# Tuning an antibody Fv against a tetratricopeptide repeat protein

The target was a tetratricopeptide repeat protein from Enterobacterales: MLYKNGLLKDARCDKIMDLLNSSAQKDFELAYLNIGNLYSTGECVNRDMHEAVIWWEKASIKNNGQAEFNLAGAYMRGDGVFPDSGMADIYLKKSCSHGYAGACDLLKNNIHY

The starting Fv, with heavy (HC) and light (LC) chains each numbered sequentially: VH: QVQLVQSGSELKKPGASVRISCKASGYTFTDHAINWVRQAPGQGLEWMGWIVDDRGRSTYAQAFTGRFVFSLDTSVNTAYLQINSLEAGDTAVYYCARVLPGRSIGLAYWGQGTLVTVSS VL: QSALTQPPSASGSPGQSVTISCTGTSSDVGRPHSVSWYQQHPGSAPKLIIYEVNKRPSGVPDRFSGSKSGNTASLTVSGLQAEDEADYYCSSYAGSNRLVFGGGTKLTVL

Every structure and outcome here reflects a computed prediction of the interface, with nothing measured at the bench.

## The light chain beside target D48

LC R31S was computed to be favorable. The arginine had formed a salt bridge with target D48, whereas serine only grazed target D48, H50 and E51. Elsewhere, HC R103 settled against target V53 and I54, and HC D31 gained a hydrogen bond to target S85, though HC R57 and LC P32 lost theirs to target R77 and H50. The smaller residue may have let the Fv seat better. This design became the current lead.

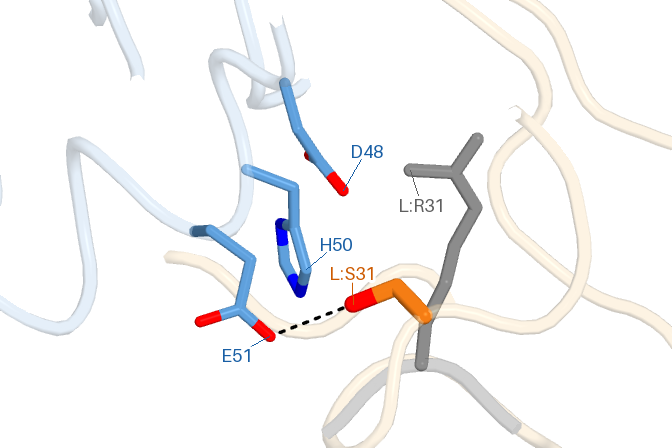
LC R31S beside target D48, H50 and E51, with the old side chain gray, the new one orange and target residues blue. The close-ups each come from a single predicted structure, whose polar contacts are dashed; a bond that most other predictions lack is treated as absent in the text.

## CDR-H3 and the surrounding loops

HC R103L with LC S31T/L99Q gave a large predicted loss. HC R103 had lain along target H50, V53 and I54, pairing with E57, while LC L99 touched target F82. Leucine cannot form that salt bridge, and glutamine is a more polar neighbor for an aromatic ring. Either could have mattered, but no reliable binding geometry emerged.

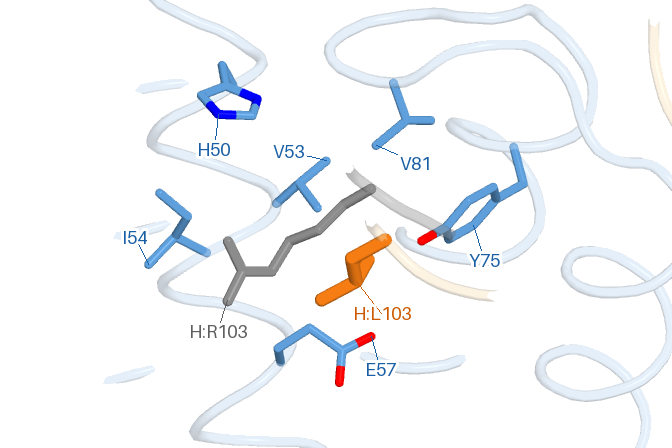
HC R103L among target H50, V53, I54 and E57.

HC G102L with LC S96E was a much poorer predicted binder, with an uncertain placement. In the current lead, the glycine backbone hydrogen-bonded to target D84, and the serine brushed target G80. Glycine allows tight turns that other residues resist, so leucine may have distorted the loop.

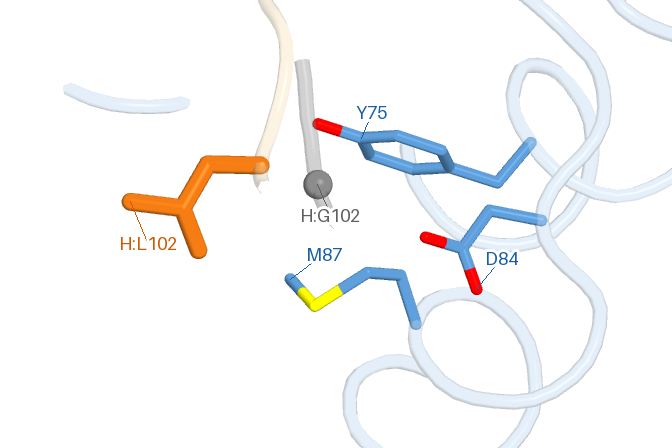
HC G102L near target Y75, D84 and M87.

HC V52F left predicted binding about level and was not kept. Phenylalanine rested on target P83 as valine had, while HC D31 lost a hydrogen bond to target S85. There seemed to be room for a ring, but no clear reward.

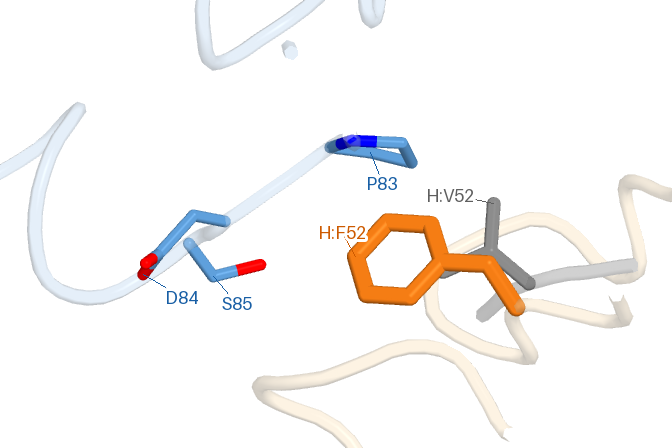
HC V52F beside target P83, D84 and S85.

HC V99I/G102F with LC H33Y was expected to hurt badly. HC V99 had contacted target F82, and LC H33 had hydrogen-bonded to target E51 while leaning on I54. Every replacement added bulk, so crowding was plausible, though the modelled complex was too uncertain to show it.

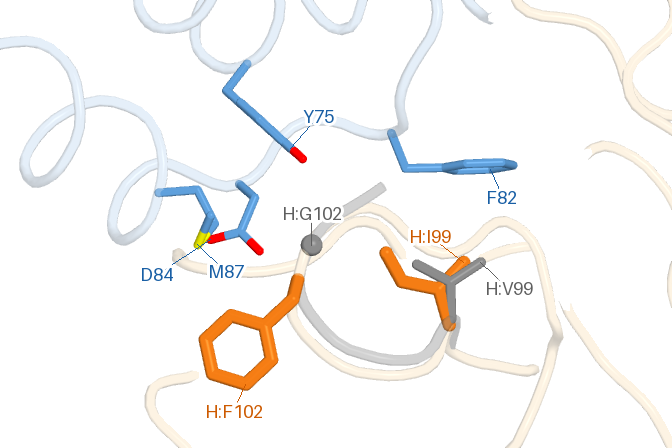
HC V99I/G102F overlaid on the earlier lead's pose, near target Y75, F82, D84 and M87.

For HC H32K with LC H33Y, the predicted effect was strongly negative, leaving no dependable pose. HC H32 had only skimmed target P83 and D84. Disturbing the bond from LC H33 to target E51 was one possible cause, but the lysine could not be ruled out.

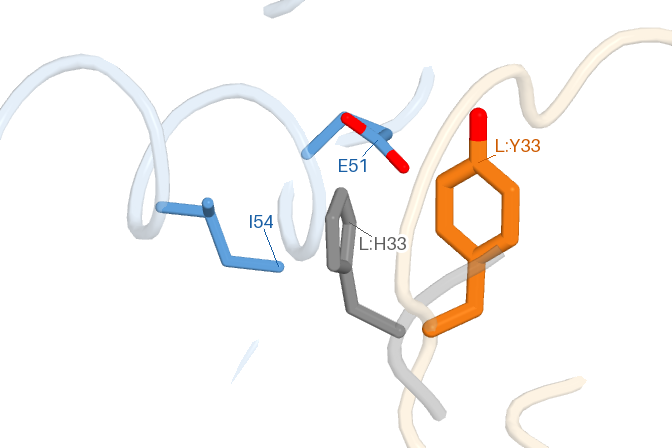
LC H33Y overlaid on the earlier lead's pose, beside target E51 and I54.

HC D31N/G102R with LC S96K was computed to be highly unfavorable and could not be placed reliably. HC D31 had hydrogen-bonded to target S85. An arginine near target D84 might look attractive, but it replaced a glycine whose backbone already engaged that residue.

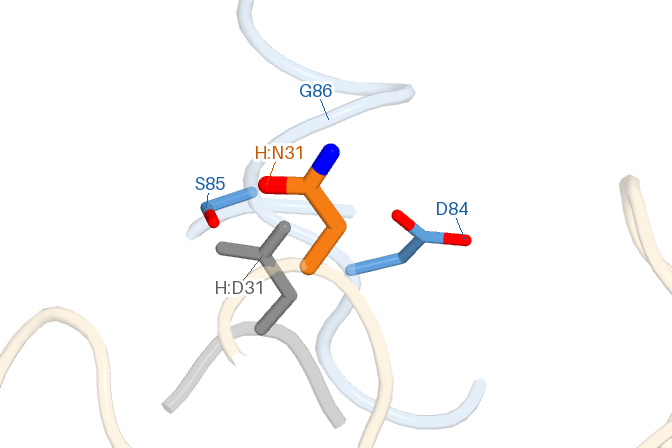
HC D31N near target D84, S85 and G86.

HC R103E with LC P32D/N97S brought a steep predicted loss and no trustworthy structure. The mutations put acids where the current lead faced target E57 and E51, suggesting charge repulsion. LC N97 had made only faint contact with target G78.

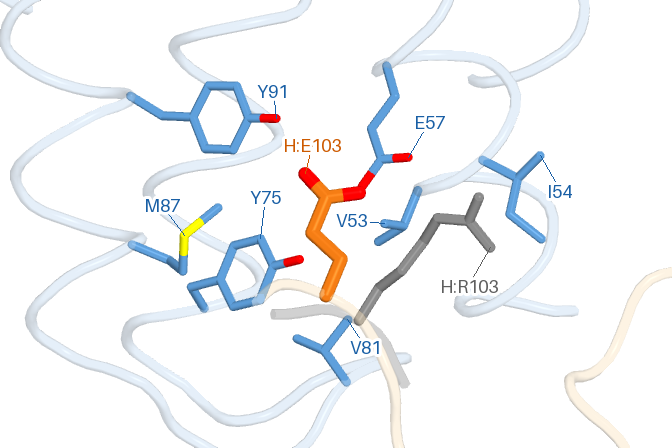
HC R103E overlaid on the earlier lead's pose, near target V53, I54, E57 and Y75.

## Along target F82 to S85

HC P101L with LC L99P made a far poorer predicted binder, its orientation unresolved. HC P101 had scarcely reached target D84, while LC L99 lay against target F82. Removing one proline and introducing another could have reshaped both CDR3 loops.

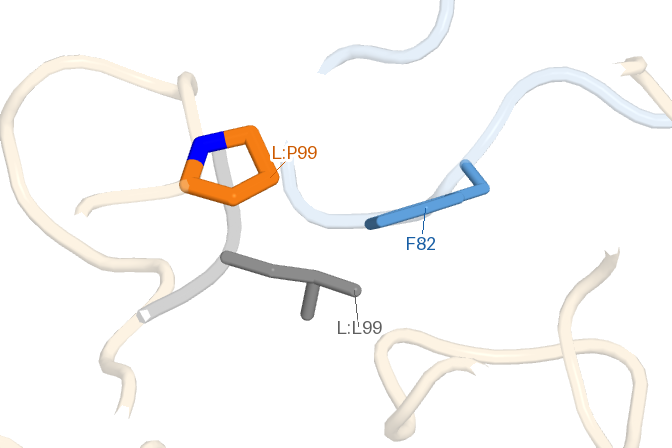
LC L99P beside target F82.

HC D31T/G102N with LC S34H was expected to hurt severely. The original HC residues had hydrogen-bonded to target S85 and D84, and LC S34 had grazed target H50. The new contacts could not be read with confidence. Every design replacing HC G102 fared this badly, although none changed it alone.

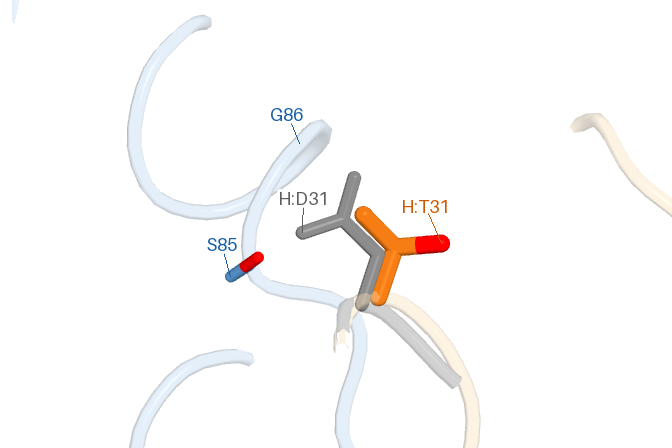
HC D31T overlaid on the earlier lead's pose, near target S85 and G86.

HC A33R with LC P32M/S34I had a sharply negative predicted effect, with no credible pose. These small residues had lightly touched target P83, E51 and H50, respectively. Light contact may not have meant spare room for larger side chains.

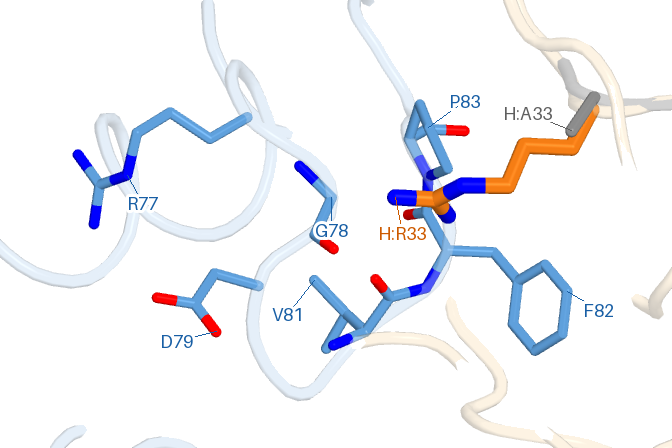
HC A33R overlaid on the earlier lead's pose, near target D79, V81, F82 and P83.

HC V52W was computed to be roughly neutral, and the current lead stayed. Tryptophan kept valine's contact with target P83 and also reached M76, but the added hydrophobic contact brought no evident benefit.

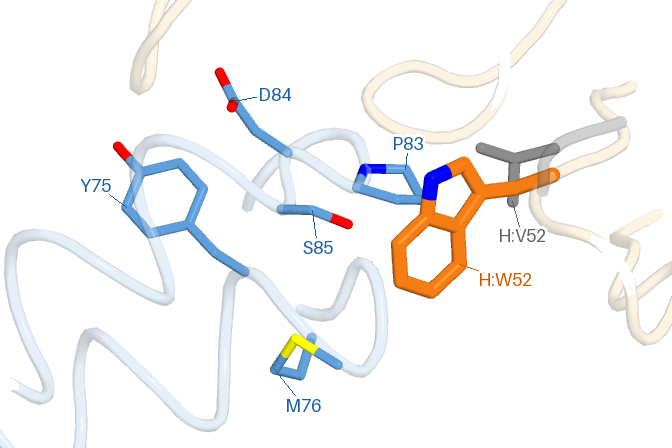
HC V52W near target M76, P83, D84 and S85.

LC L99W produced a large predicted loss. Tryptophan touched target V81 as well as leucine's partner F82, but the Fv shifted, and LC Y93 lost its hydrogen bond to the target G80 backbone. The ring was probably too bulky for the original arrangement.

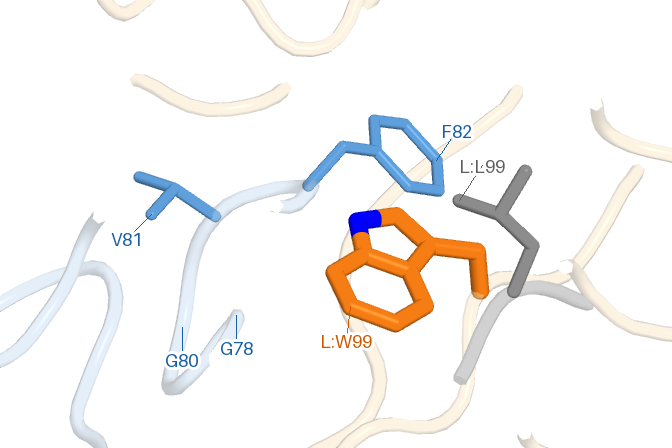
LC L99W beside target G80, V81 and F82.

HC D31N with LC V29I was a better predicted binder and became the current lead. Asparagine preserved the hydrogen bonds to target S85 while removing a negative charge near target D84. Neither residue at LC 29 made steady target contact, so any effect there was presumably indirect. LC S31 gained a hydrogen bond to target D48, while HC G102 lost its bond to target D84 and LC L99 eased off target F82. Neither mutation could be credited separately.

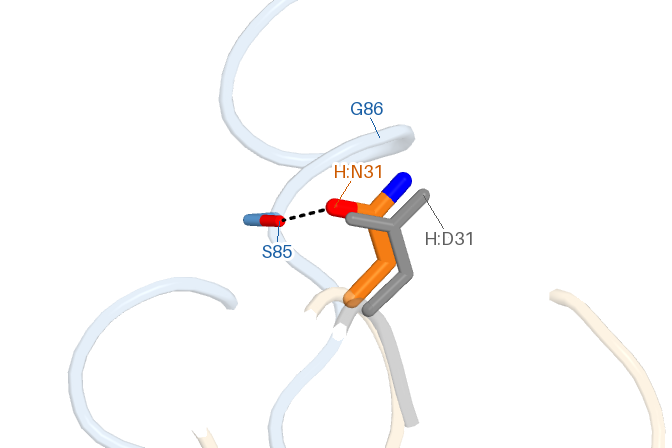
HC D31N beside target S85 and G86.

HC N31I was computed to be unfavorable. Isoleucine lay against target D84 and G86 but gave up the hydrogen bonds to S85, apparently a poor trade in this background.

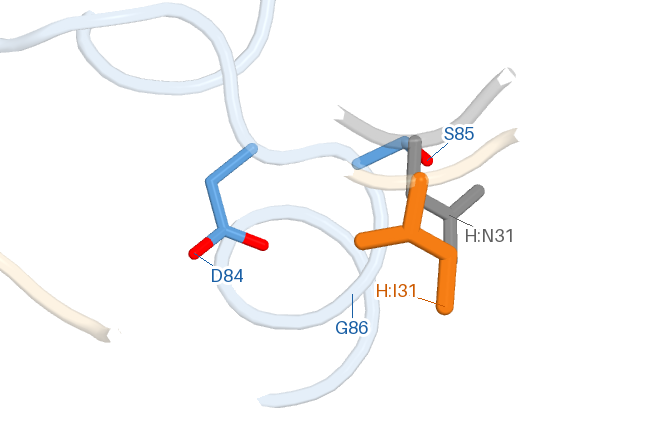
HC N31I near target D84, S85 and G86.

## Between target H50 and the G80 loop

HC V52F with LC S34K/Y93F was a predicted loss. Lysine kept the contact with target H50 and added a salt bridge to D48, while HC F52 covered target P83 and S85. LC F93 stayed on target G80 but exchanged H50 for F82. HC N31 lost a hydrogen bond to target S85, yet the contacts did not clearly explain the decline.

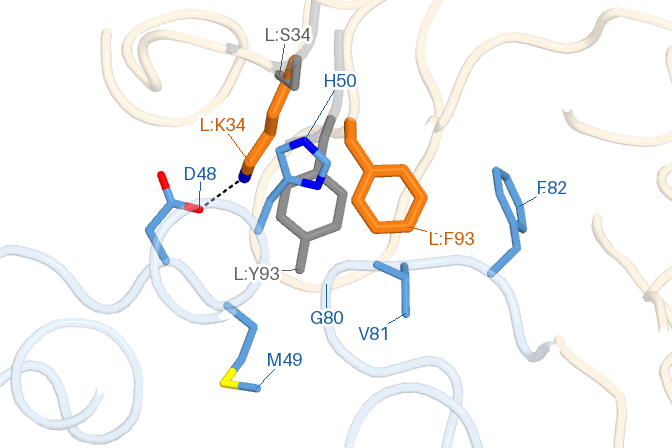
LC S34K/Y93F near target D48, H50, G80 and F82.

HC N31I/V52F with LC Y93F was a predicted gain and became the current lead. This time HC I31 retained the backbone hydrogen bond to target S85. HC F52 spread across target P83, D84 and S85, and LC F93, lacking tyrosine's hydroxyl, left target H50 to lie along G80, V81 and F82. HC G102 regained its bond to target D84 and LC S96 engaged target M49, though LC N97 lost a bond to the target G80 backbone.

HC N31I had hurt alone, HC V52F had been neutral in an earlier lead, and LC Y93F was never isolated. The benefit may therefore have depended on the combination.

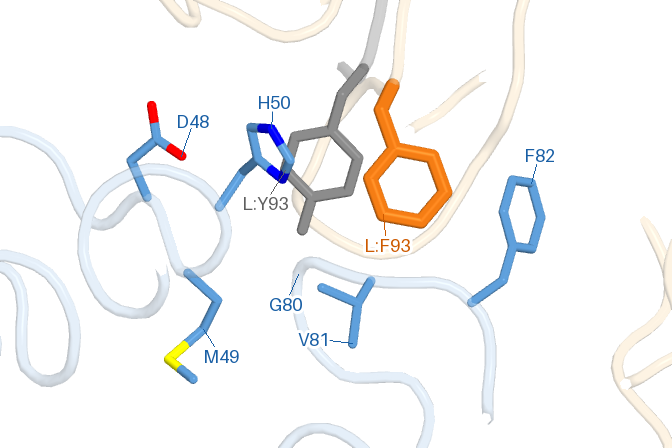
LC Y93F near target M49, G80, V81 and F82.

## The whole interface

That design was the best overall and a far better predicted binder than the start. It carried HC D31I/V52F and LC V29I/R31S/Y93F.

Its sequence: VH: QVQLVQSGSELKKPGASVRISCKASGYTFTIHAINWVRQAPGQGLEWMGWIFDDRGRSTYAQAFTGRFVFSLDTSVNTAYLQINSLEAGDTAVYYCARVLPGRSIGLAYWGQGTLVTVSS VL: QSALTQPPSASGSPGQSVTISCTGTSSDIGSPHSVSWYQQHPGSAPKLIIYEVNKRPSGVPDRFSGSKSGNTASLTVSGLQAEDEADYYCSSFAGSNRLVFGGGTKLTVL

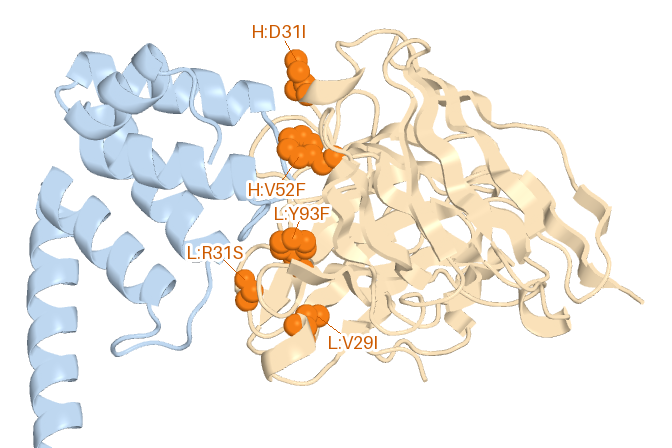
The final complex, with the target pale blue, the binder pale orange and side chains differing from the start as orange spheres.

The predictions favored a largely hydrophobic cradle around target G80 to P83, built from HC W50, F52, V99 and I105 with LC F93 and L99. HC 52 accepted aromatic rings, whereas LC 99 did much better with leucine than tryptophan. Beside this cradle, the backbones of HC 31 and HC G102 bonded to target S85 and D84, which suggested preserving loop shape and keeping the glycine.

Along the target helix bearing H50 to E57, the favored design kept HC R103 to pair with target E57, LC H33 and E52 to hydrogen-bond with target E51 and H50, and small polar serines at LC 31 and 96 for target D48 and M49. A salt bridge to target D48 was unnecessary. Less firmly, since these mutations came in groups, the predictions argued against acids facing target E51 or E57, proline changes in the CDR3 loops, and bulky replacements for small residues close to the target.